Designing a nanobody against tubulin-specific chaperone A

The target is tubulin-specific chaperone A from Eurotiomycetidae: MAPRSQLEIATSAVQRLVKEEASYRREAEQQKERIKKLEAQDASTDENRDYMLKQERLALEETERIFPSLKQKIEESIAKLNGLLVEEGKKGAESNVEHINAAKEAIANARVAEREIA

The starting binder is a nanobody: EVQLVESGGGVVQPGGSLRLSCAASGFTFSEHDMSWVRQAPGKGPEWVSSILVRIDLSMYADSVKGRFTISRDNSKNTLYLQMNSLRPEDTALYYCAKDRSYYSLGGRSSQGTLVTVSS

Structure prediction before any mutation:
């Protein structure tokens, strides 16, 4: 097989970031669910429960810190891929339509993921 | 078996520098996130820094931003923490963690390395 082009490499990089965004978002949702469960337990003071709640809140805080940086990385990856799409379009008849279509789809999915971070 | 061995701790004066190392074995080091956590005497564990390999991101607690730098060398299976401009409040036992297990209720799998910042 021929080596992957820069267009293909950049398309895969965008796809990876979108996949990781979904994974981190799911993790944050699971952390929130565990926090709600702990908060709903008996109102009596229980040192282990309070410790577990503190730990889960710290874990959620750490996970949520990822999203601003991840959003910036997605924006940068889209910009790079758009630039490579322009260069591929300049090839005219030599352009690879399948790679162009994959890149466009990756950008569309990445813009959805980017908006969900907001 | 996962093994993490910290080194590089010691006694330094305020404003000094130390470089901590964490030698890792028993897993594919290059594929896992890594973290530094510290525990000061009489306090609970405090997250210091993480390196997230899948998105190439290094993150820091606000208390250490600009002074500490996390890095890794995959050829040596070693995680590093460069600590500059050290303050007395940085005094703690420092240990590394595989993935984001630094919030686990389970026991720590390593002994850590002690950093003391004092005149």
């Amino acid at each position: 097989m021929a080596p992957r082009s820069q267009l293909e490499i950049a398309t895969s990089a965008v796809q990876r970031l979108v996949k990781e965004e979904a994974s981190y978002r799911r993790e944050a949702e699971q952390q929130k669910e565990r926090i709600k469960k702990l908060e709903a337990q008996d109102a009596s003071t229980d040192e282990n429960r309070d410790y577990m709640l503190k730990q889960e809140r710290l874990a959620l805080e750490e996970t949520e810190r990822i999203f601003p940086s991840l959003k910036q990385k997605i924006e940068e990856s889209i910009a790079k891929l758009n630039g490579l799409l322009v260069e591929e379009g300049k090839k005219g008849a030599e352009s690879n339509v399948e790679h162009i279509n994959a890149a466009k789809e990756a950008i569309a999915n990445a813009r959805v993921a980017e908006r969900e971070i907001a | 078996e996962v093994q993490l061995v910290e080194s590089g701790g010691g006694v330094v004066q305020p404003g000094g520098s130390l470089r901590l190392s964490c030698a890792a074995s028993g897993f594919t080091f290059s594929e896992h996130d890594m973290s530094w956590v510290r525990q000061a005497p009489g306090k609970g564990p405090e997250w210091v820094s993480s390196i997230l390999v899948r998105i190439d991101l290094s993150m820091y607690a606000d208390s250490v931003k600009g002074r500490f730098t996390i890095s890794r060398d995959n050829s040596k299976n070693t995680l590093y923490l460069q600590m500059n401009s050290l303050r007395p409040e940085d005094t703690a036992l420092y240990y590394c963690a595989k993935d984001r297990s630094y919030y686990s209720l389970g026991g720590r799998s390593s002994q850590g390395t002690l950093v003391t910042v004092s005149s």

The site is a helical surface. Target Leu17, Tyr24, Ile66 and Leu70 offer nonpolar contacts, as do Leu58 and Ala59, among the acidic Glu20, Glu27, Glu56 and Glu62 and the basic Arg16, Arg34, Arg65 and Lys73. Numbering is sequential along each chain and follows no antibody scheme. All structures and binding effects here are computed, and only experiments could confirm them.

In the starting binder's CDR2 loop, Ile55 rests against target Leu17, Glu20, Tyr24 and Leu70, while its neighbour Arg54 forms a salt bridge with target Glu20. Binder Leu52 and Met59 cover target Ile66. In CDR3, Arg100 pairs with target Glu27 and Glu62, and Tyr103 lies over target Gln55, Leu58 and Ala59. Each design is made from, and compared with, the best so far, called the parent.

For the M59F+R100H variant, the interface is predicted to bind far worse. In the parent, Met59 touches target Glu62 and Ile66, and Arg100 bridges to the target's glutamates. The variant cannot be placed reliably, so its contacts are unknown. Histidine is shorter than arginine and mostly neutral, which plausibly costs the salt bridges, though the rigid phenylalanine may also contribute. The starting design remains the parent.

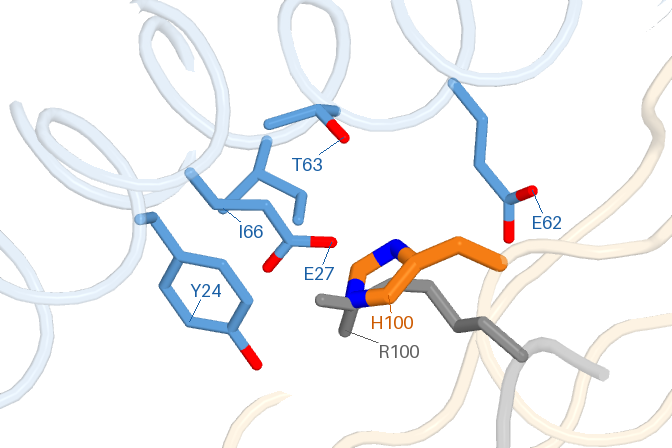
R100H near target Glu27, Glu62 and Ile66, with the old side chain gray, the new one orange and target residues blue. Only one of the repeated predictions is pictured each time, with dashes for its possible hydrogen bonds; the text follows the consensus of the predictions, so the two can differ.

Swapping in S101P+Y103A+S104R is expected to make the nanobody a stronger binder. Neither serine has a lasting contact, whereas the new Pro101 sits against target Ala59 and Glu62, and the new Arg104 forms a salt bridge with target Glu56, despite lying near the positive target Arg34. Binder Ala103 still reaches target Leu58 and Ala59. Elsewhere, binder Arg100 gains target Ile66, and binder Leu105 leaves target Tyr51. Putting idle positions to work probably helps, but no substitution can be credited alone. This design becomes the parent.

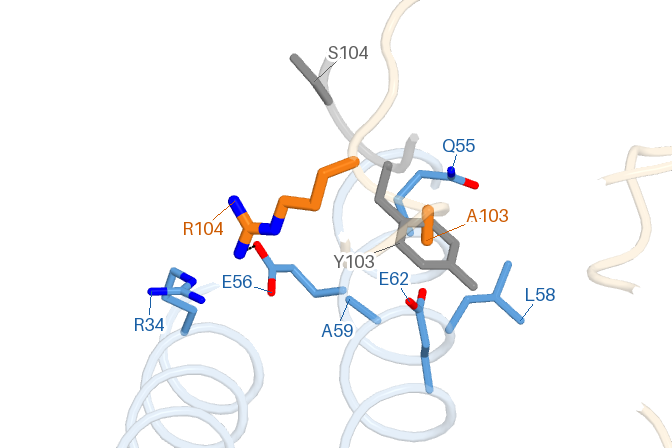
Y103A and S104R beside target Arg34, Glu56, Leu58 and Ala59.

The modelled grip of the I55K+L57H variant loosens sharply. Binder Lys55 keeps none of isoleucine's contacts with target Leu17, Glu20, Tyr24 and Leu70. The nanobody adopts a different pose, in which position 57 gives up target Ser69 for a hydrogen bond to target Glu47. A likely cause is the cost of burying a charge in a largely nonpolar patch. The parent stays.

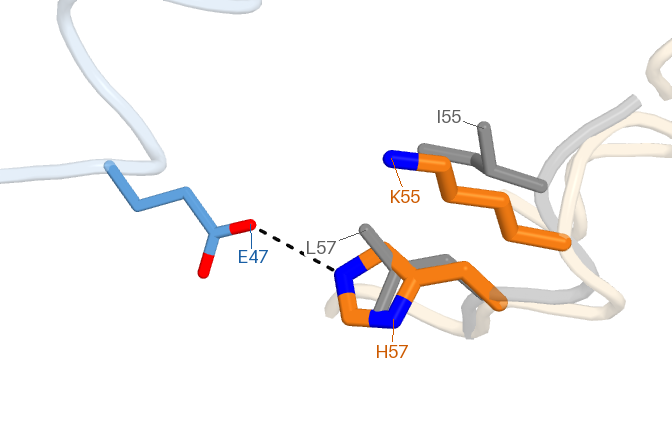
I55K and L57H with target Glu47, the old binder superimposed on the new pose.

With L52I+P101S+A103Y installed, the nanobody is predicted to be an inferior binder. Its Ile52 meets target Ile66 just as leucine does. However, its Ser101 only grazes target Glu62, and the restored Tyr103 touches target Leu58 without Ala59. Looser CDR3 packing may outweigh the new contacts between binder Arg54 and target Tyr24. None of these substitutions is kept.

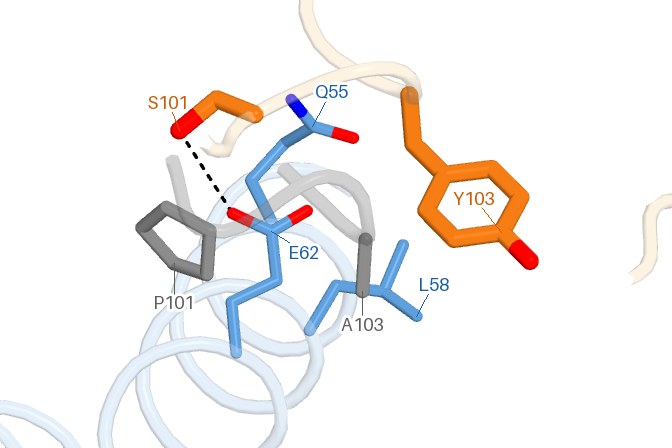
A103Y and P101S near target Gln55, Leu58 and Glu62, the old binder superimposed on the new pose.

Computed affinity following P101G+A103R+R104S turns out lower. Binder Gly101 loses most of proline's packing, and Ser104 cannot keep the salt bridge to target Glu56. Binder Arg103 makes a backbone hydrogen bond with target Glu62, but it leaves target Leu58 and Ala59 and approaches target Arg34. The loop thus appears to retain a repulsion without the compensating ion pair. The parent is unchanged.

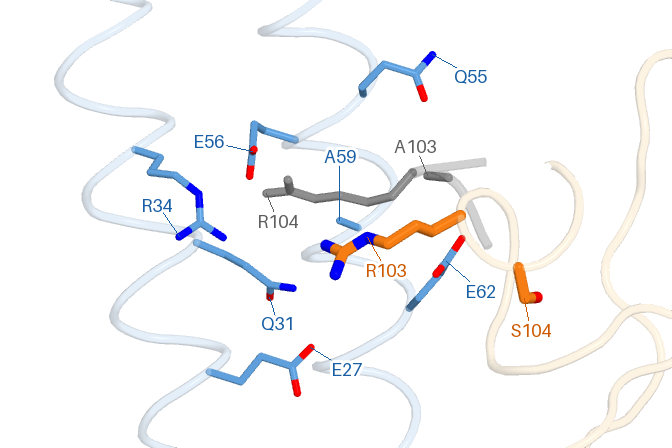
A103R and R104S among target Arg34, Glu56, Ala59 and Glu62.

For the R54V+I55M variant, predicted binding is much worse, and the design is dropped. Binder Val54 touches target Arg16, Leu17 and Glu20 but has no charge for the salt bridge. Binder Met55 keeps target Leu70 while leaving the rest of its patch for target Ser69 and Lys73. The pose shifts, bringing binder Asp33 near the like-charged target Glu20. Either the missing charge or the loss of a compact, branched side chain could unseat CDR2.

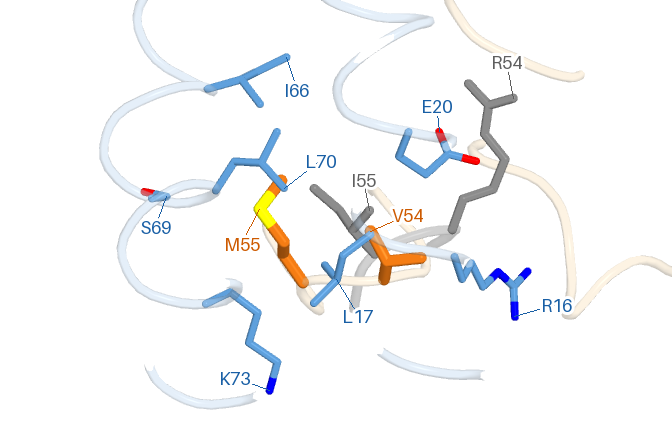
I55M and R54V with target Arg16, Leu17, Glu20, Leu70 and Lys73.

Swapping in P101G+R104A is expected to leave a weaker binder, so the parent stands. Glycine merely brushes target Glu62, where proline rests on both it and Ala59, and alanine offers nothing in place of the salt bridge to target Glu56. Glycine may also make the loop more flexible. These costs cannot be separated here.

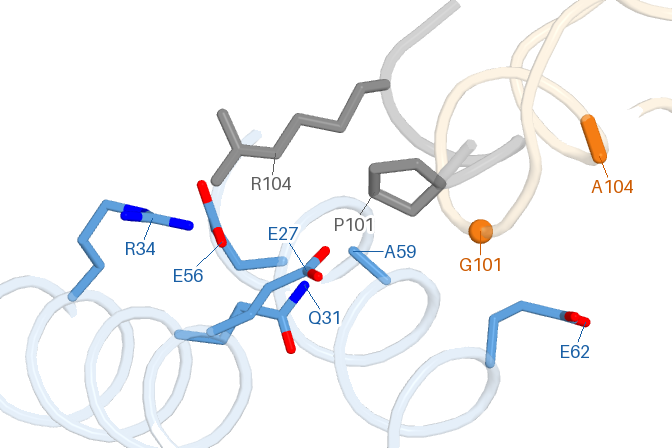
P101G and R104A near target Arg34, Glu56, Ala59 and Glu62.

The predicted grip of the I55E+A103F+R104T variant loosens greatly, and no dependable pose emerges. The substitutions put a charge where the parent meets the patch around target Leu17 and Leu70, add bulk facing target Leu58 and Ala59, and remove the partner of target Glu56. Together with the earlier lysine design, this suggests that binder position 55 tolerates neither sign of charge, although neither design changes it alone. The parent is retained.

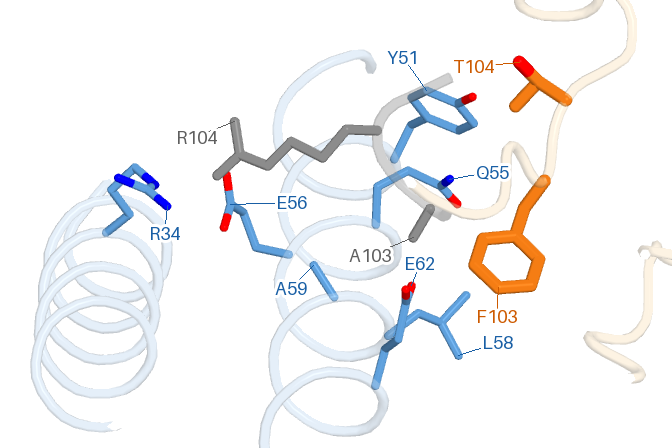
A103F and R104T, overlaid on the parent's pose, near target Glu56, Leu58 and Ala59.

With I55V+P101G installed, the nanobody is computed to be a roughly equivalent binder. Its Val55 keeps all of isoleucine's packing partners and adds a backbone hydrogen bond to target Lys73, while its Gly101 again scarcely reaches target Glu62. A gain may offset a loss, or both effects may be small. The parent is not replaced.

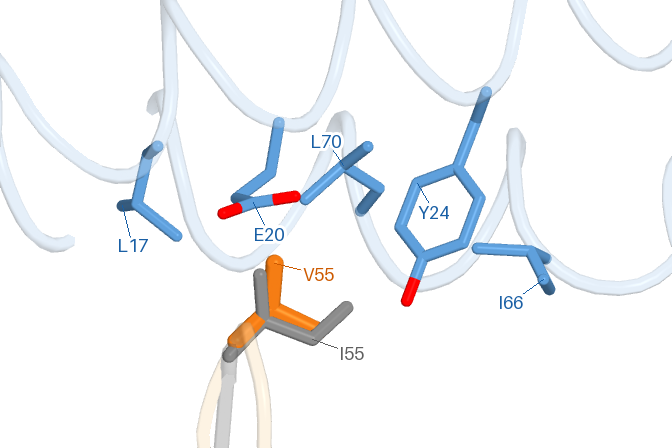
I55V amid target Leu17, Glu20, Tyr24, Ile66 and Leu70.

Predicted affinity following A103G+R104E is about unchanged, and the parent stays. Neither new residue holds a contact, so the packing against target Leu58 and Ala59 and the bridge to target Glu56 disappear from these positions. Meanwhile, binder Arg54 gains target Tyr24, and binder Ile55 gains a backbone hydrogen bond to target Lys73. Those gains, with relief from repulsion by target Arg34, may compensate. Binder Arg104 is evidently not indispensable.

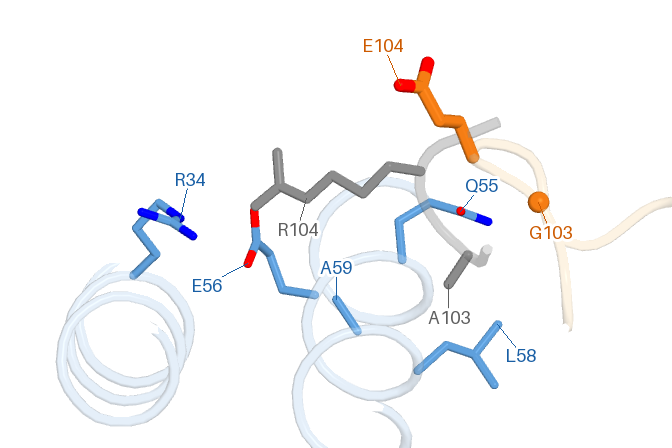
R104E and A103G beside target Arg34, Glu56, Leu58 and Ala59.

For the R54H+L57Y variant, the modelled interface binds far worse. Binder His54 hydrogen-bonds to target Arg16 and still touches target Glu20, but the salt bridge is gone. Binder Tyr57 meets target Ser69 as leucine does. The pose shifts, and binder Tyr102 loses its backbone hydrogen bond to target Glu62. The resemblance to the Val54 design points to the missing arginine, though tyrosine's bulk may matter too. Neither substitution is kept.

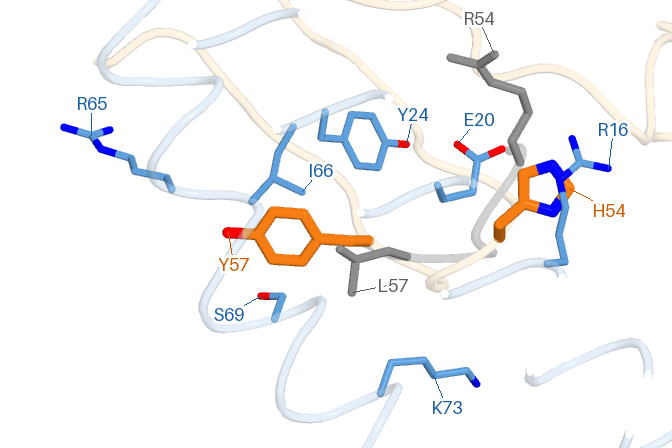
R54H and L57Y with target Arg16, Glu20, Tyr24 and Ser69.

Swapping in P101R+A103Y is predicted to leave about as good a binder, and the parent continues. Binder Arg101 has only a glancing contact with target Glu62, but binder Tyr103 now covers that residue along with target Leu58. The ring may replace some of proline's packing. The contacts do not fully explain why this fares better than the earlier design pairing Ser101 with Tyr103.

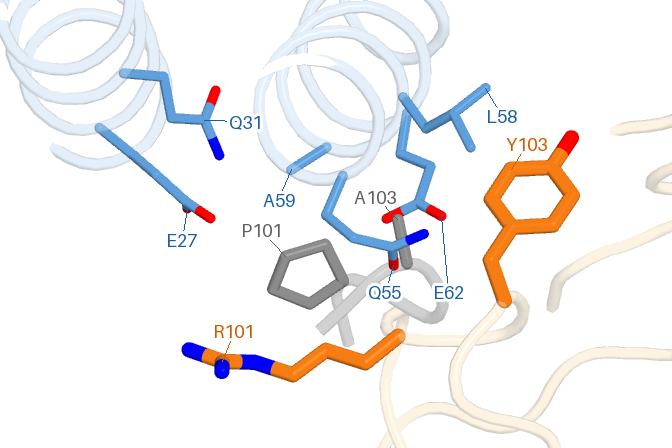
A103Y and P101R near target Glu27, Leu58, Ala59 and Glu62.

The computed grip of the I55V+G106P variant tightens. Binder Val55 again retains target Leu17, Glu20, Tyr24 and Leu70 and adds the backbone hydrogen bond to target Lys73. Nearby, binder Arg54 gains target Tyr24 and binder Leu57 gains target Leu70, as though the smaller side chain lets CDR2 settle closer. Binder position 106 has no lasting target contact before or after, so any benefit from proline is probably indirect, perhaps through a stiffer CDR3. Their separate shares are unknown, and both pass into the new parent.

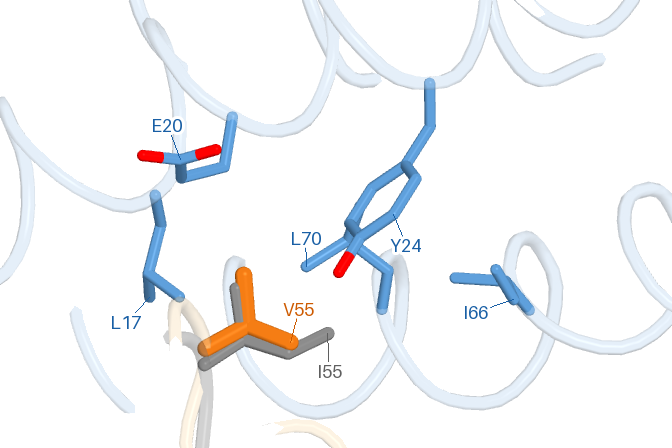
I55V against target Leu17, Glu20, Tyr24, Ile66 and Leu70.

With R54G+M59L+R104E installed, the nanobody is expected to be a far inferior binder, and it has no trustworthy pose. In the parent, Arg54 holds target Glu20 and Tyr24, Met59 lies on target Arg65 and Ile66, and Arg104 pairs with target Glu56. Since Glu104 is tolerated in an earlier design, suspicion falls more on the loss of Arg54, without clearing Leu59. The parent stays.

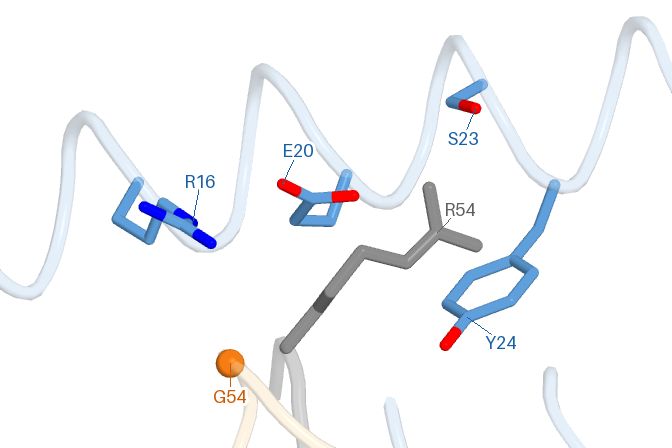
R54G, overlaid on the parent's pose, with target Arg16, Glu20, Ser23 and Tyr24.

Modelled affinity following L57Y+R100W turns out far lower, again without a reliable placement. The parent's Leu57 fits against target Ser69, Leu70 and Lys73. Its Arg100 pairs with target Glu27, hydrogen-bonds to target Thr63 and leans on target Ile66. Tryptophan cannot supply that charge, and either new ring may crowd the interface. The design is discarded.

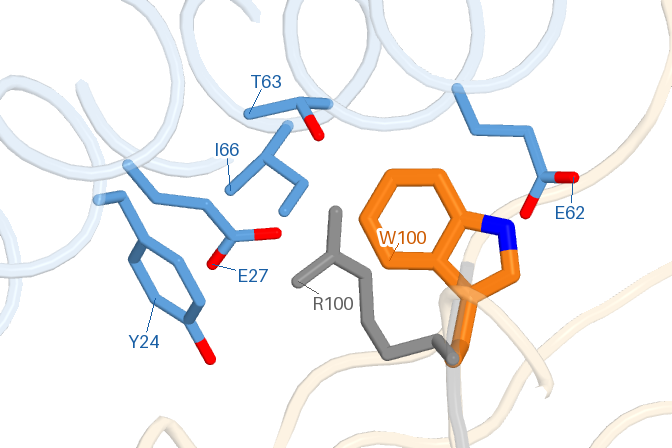
R100W, overlaid on the parent's pose, near target Glu27, Thr63 and Ile66.

For the V55L+M59I+Y102K variant, the interface is predicted to bind much worse. Binder Leu55 loses target Leu17 and the hydrogen bond to target Lys73, and binder Asp56 loses its bonds to that lysine too. Binder Ile59 keeps target Ile66 but not Arg65. Binder Lys102 gives up the backbone hydrogen bond to target Glu62 and only skims target Glu27 and Ala59. Leucine branches farther from the backbone than valine and may fit less well, but the losses span both loops. The parent stands.

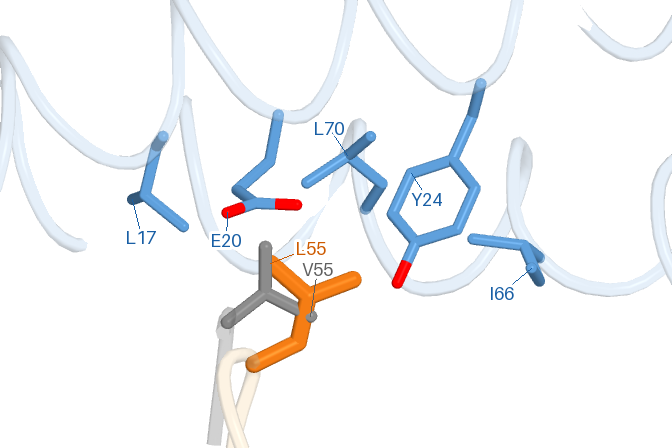
V55L among target Leu17, Glu20, Tyr24, Ile66 and Leu70.

Swapping in V55T+A103Y+R104A is expected to leave a far weaker binder, whose position on the target is uncertain. Threonine resembles valine in shape but would bring a hydroxyl to the patch around target Leu17 and Leu70. Tyrosine may disturb the backbone hydrogen bonds that the parent's Ala103 makes with target Gln55 and Glu62, and alanine at 104 cannot pair with target Glu56. Any of these could contribute, and none is carried forward.

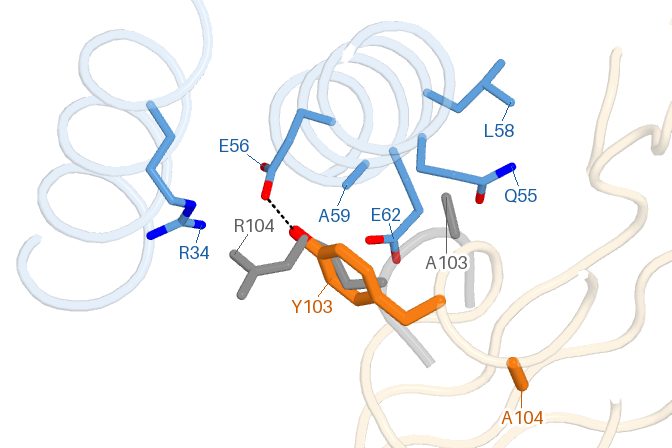
A103Y and R104A, overlaid on the parent's pose, near target Gln55, Glu56 and Glu62.

The best design overall is I55V+S101P+Y103A+S104R+G106P. It is predicted to bind far better than the start, with moderate confidence in the modelled interface. Its sequence is: EVQLVESGGGVVQPGGSLRLSCAASGFTFSEHDMSWVRQAPGKGPEWVSSILVRVDLSMYADSVKGRFTISRDNSKNTLYLQMNSLRPEDTALYYCAKDRPYARLPGRSSQGTLVTVSS

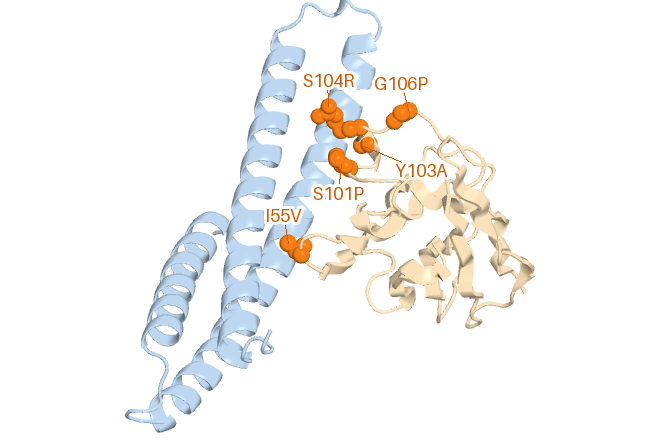
The final complex, with the target pale blue, the binder pale orange and side chains that differ from the start as orange spheres.

For this target, the predictions favor a compact, nonpolar, beta-branched residue at binder position 55, valine or isoleucine, seated against target Leu17, Tyr24 and Leu70. They also favor arginines at binder positions 54 and 100, which pair with target Glu20 and Glu27 while packing on target Tyr24 and Ile66, respectively. Around these, binder Trp47, Leu52, Leu57 and Met59 supply nonpolar surface along the target helix from Glu62 to Lys73, and binder Asp56 and Asp62 pair with target Lys73 and Arg65.

In CDR3, the preferred combination is Pro101 and a small Ala103 close to target Ala59, Tyr102 with its backbone hydrogen bond to target Glu62, Arg104 reaching target Glu56, and Pro106 outside the contact surface. Positions 101, 103 and 104 allow some alternatives. The predictions argue against charge, polarity or a different branching pattern at binder position 55, and against replacing Arg54, Leu57, Met59 or Arg100, with the caution that each of these lessons comes from substitutions made in combination.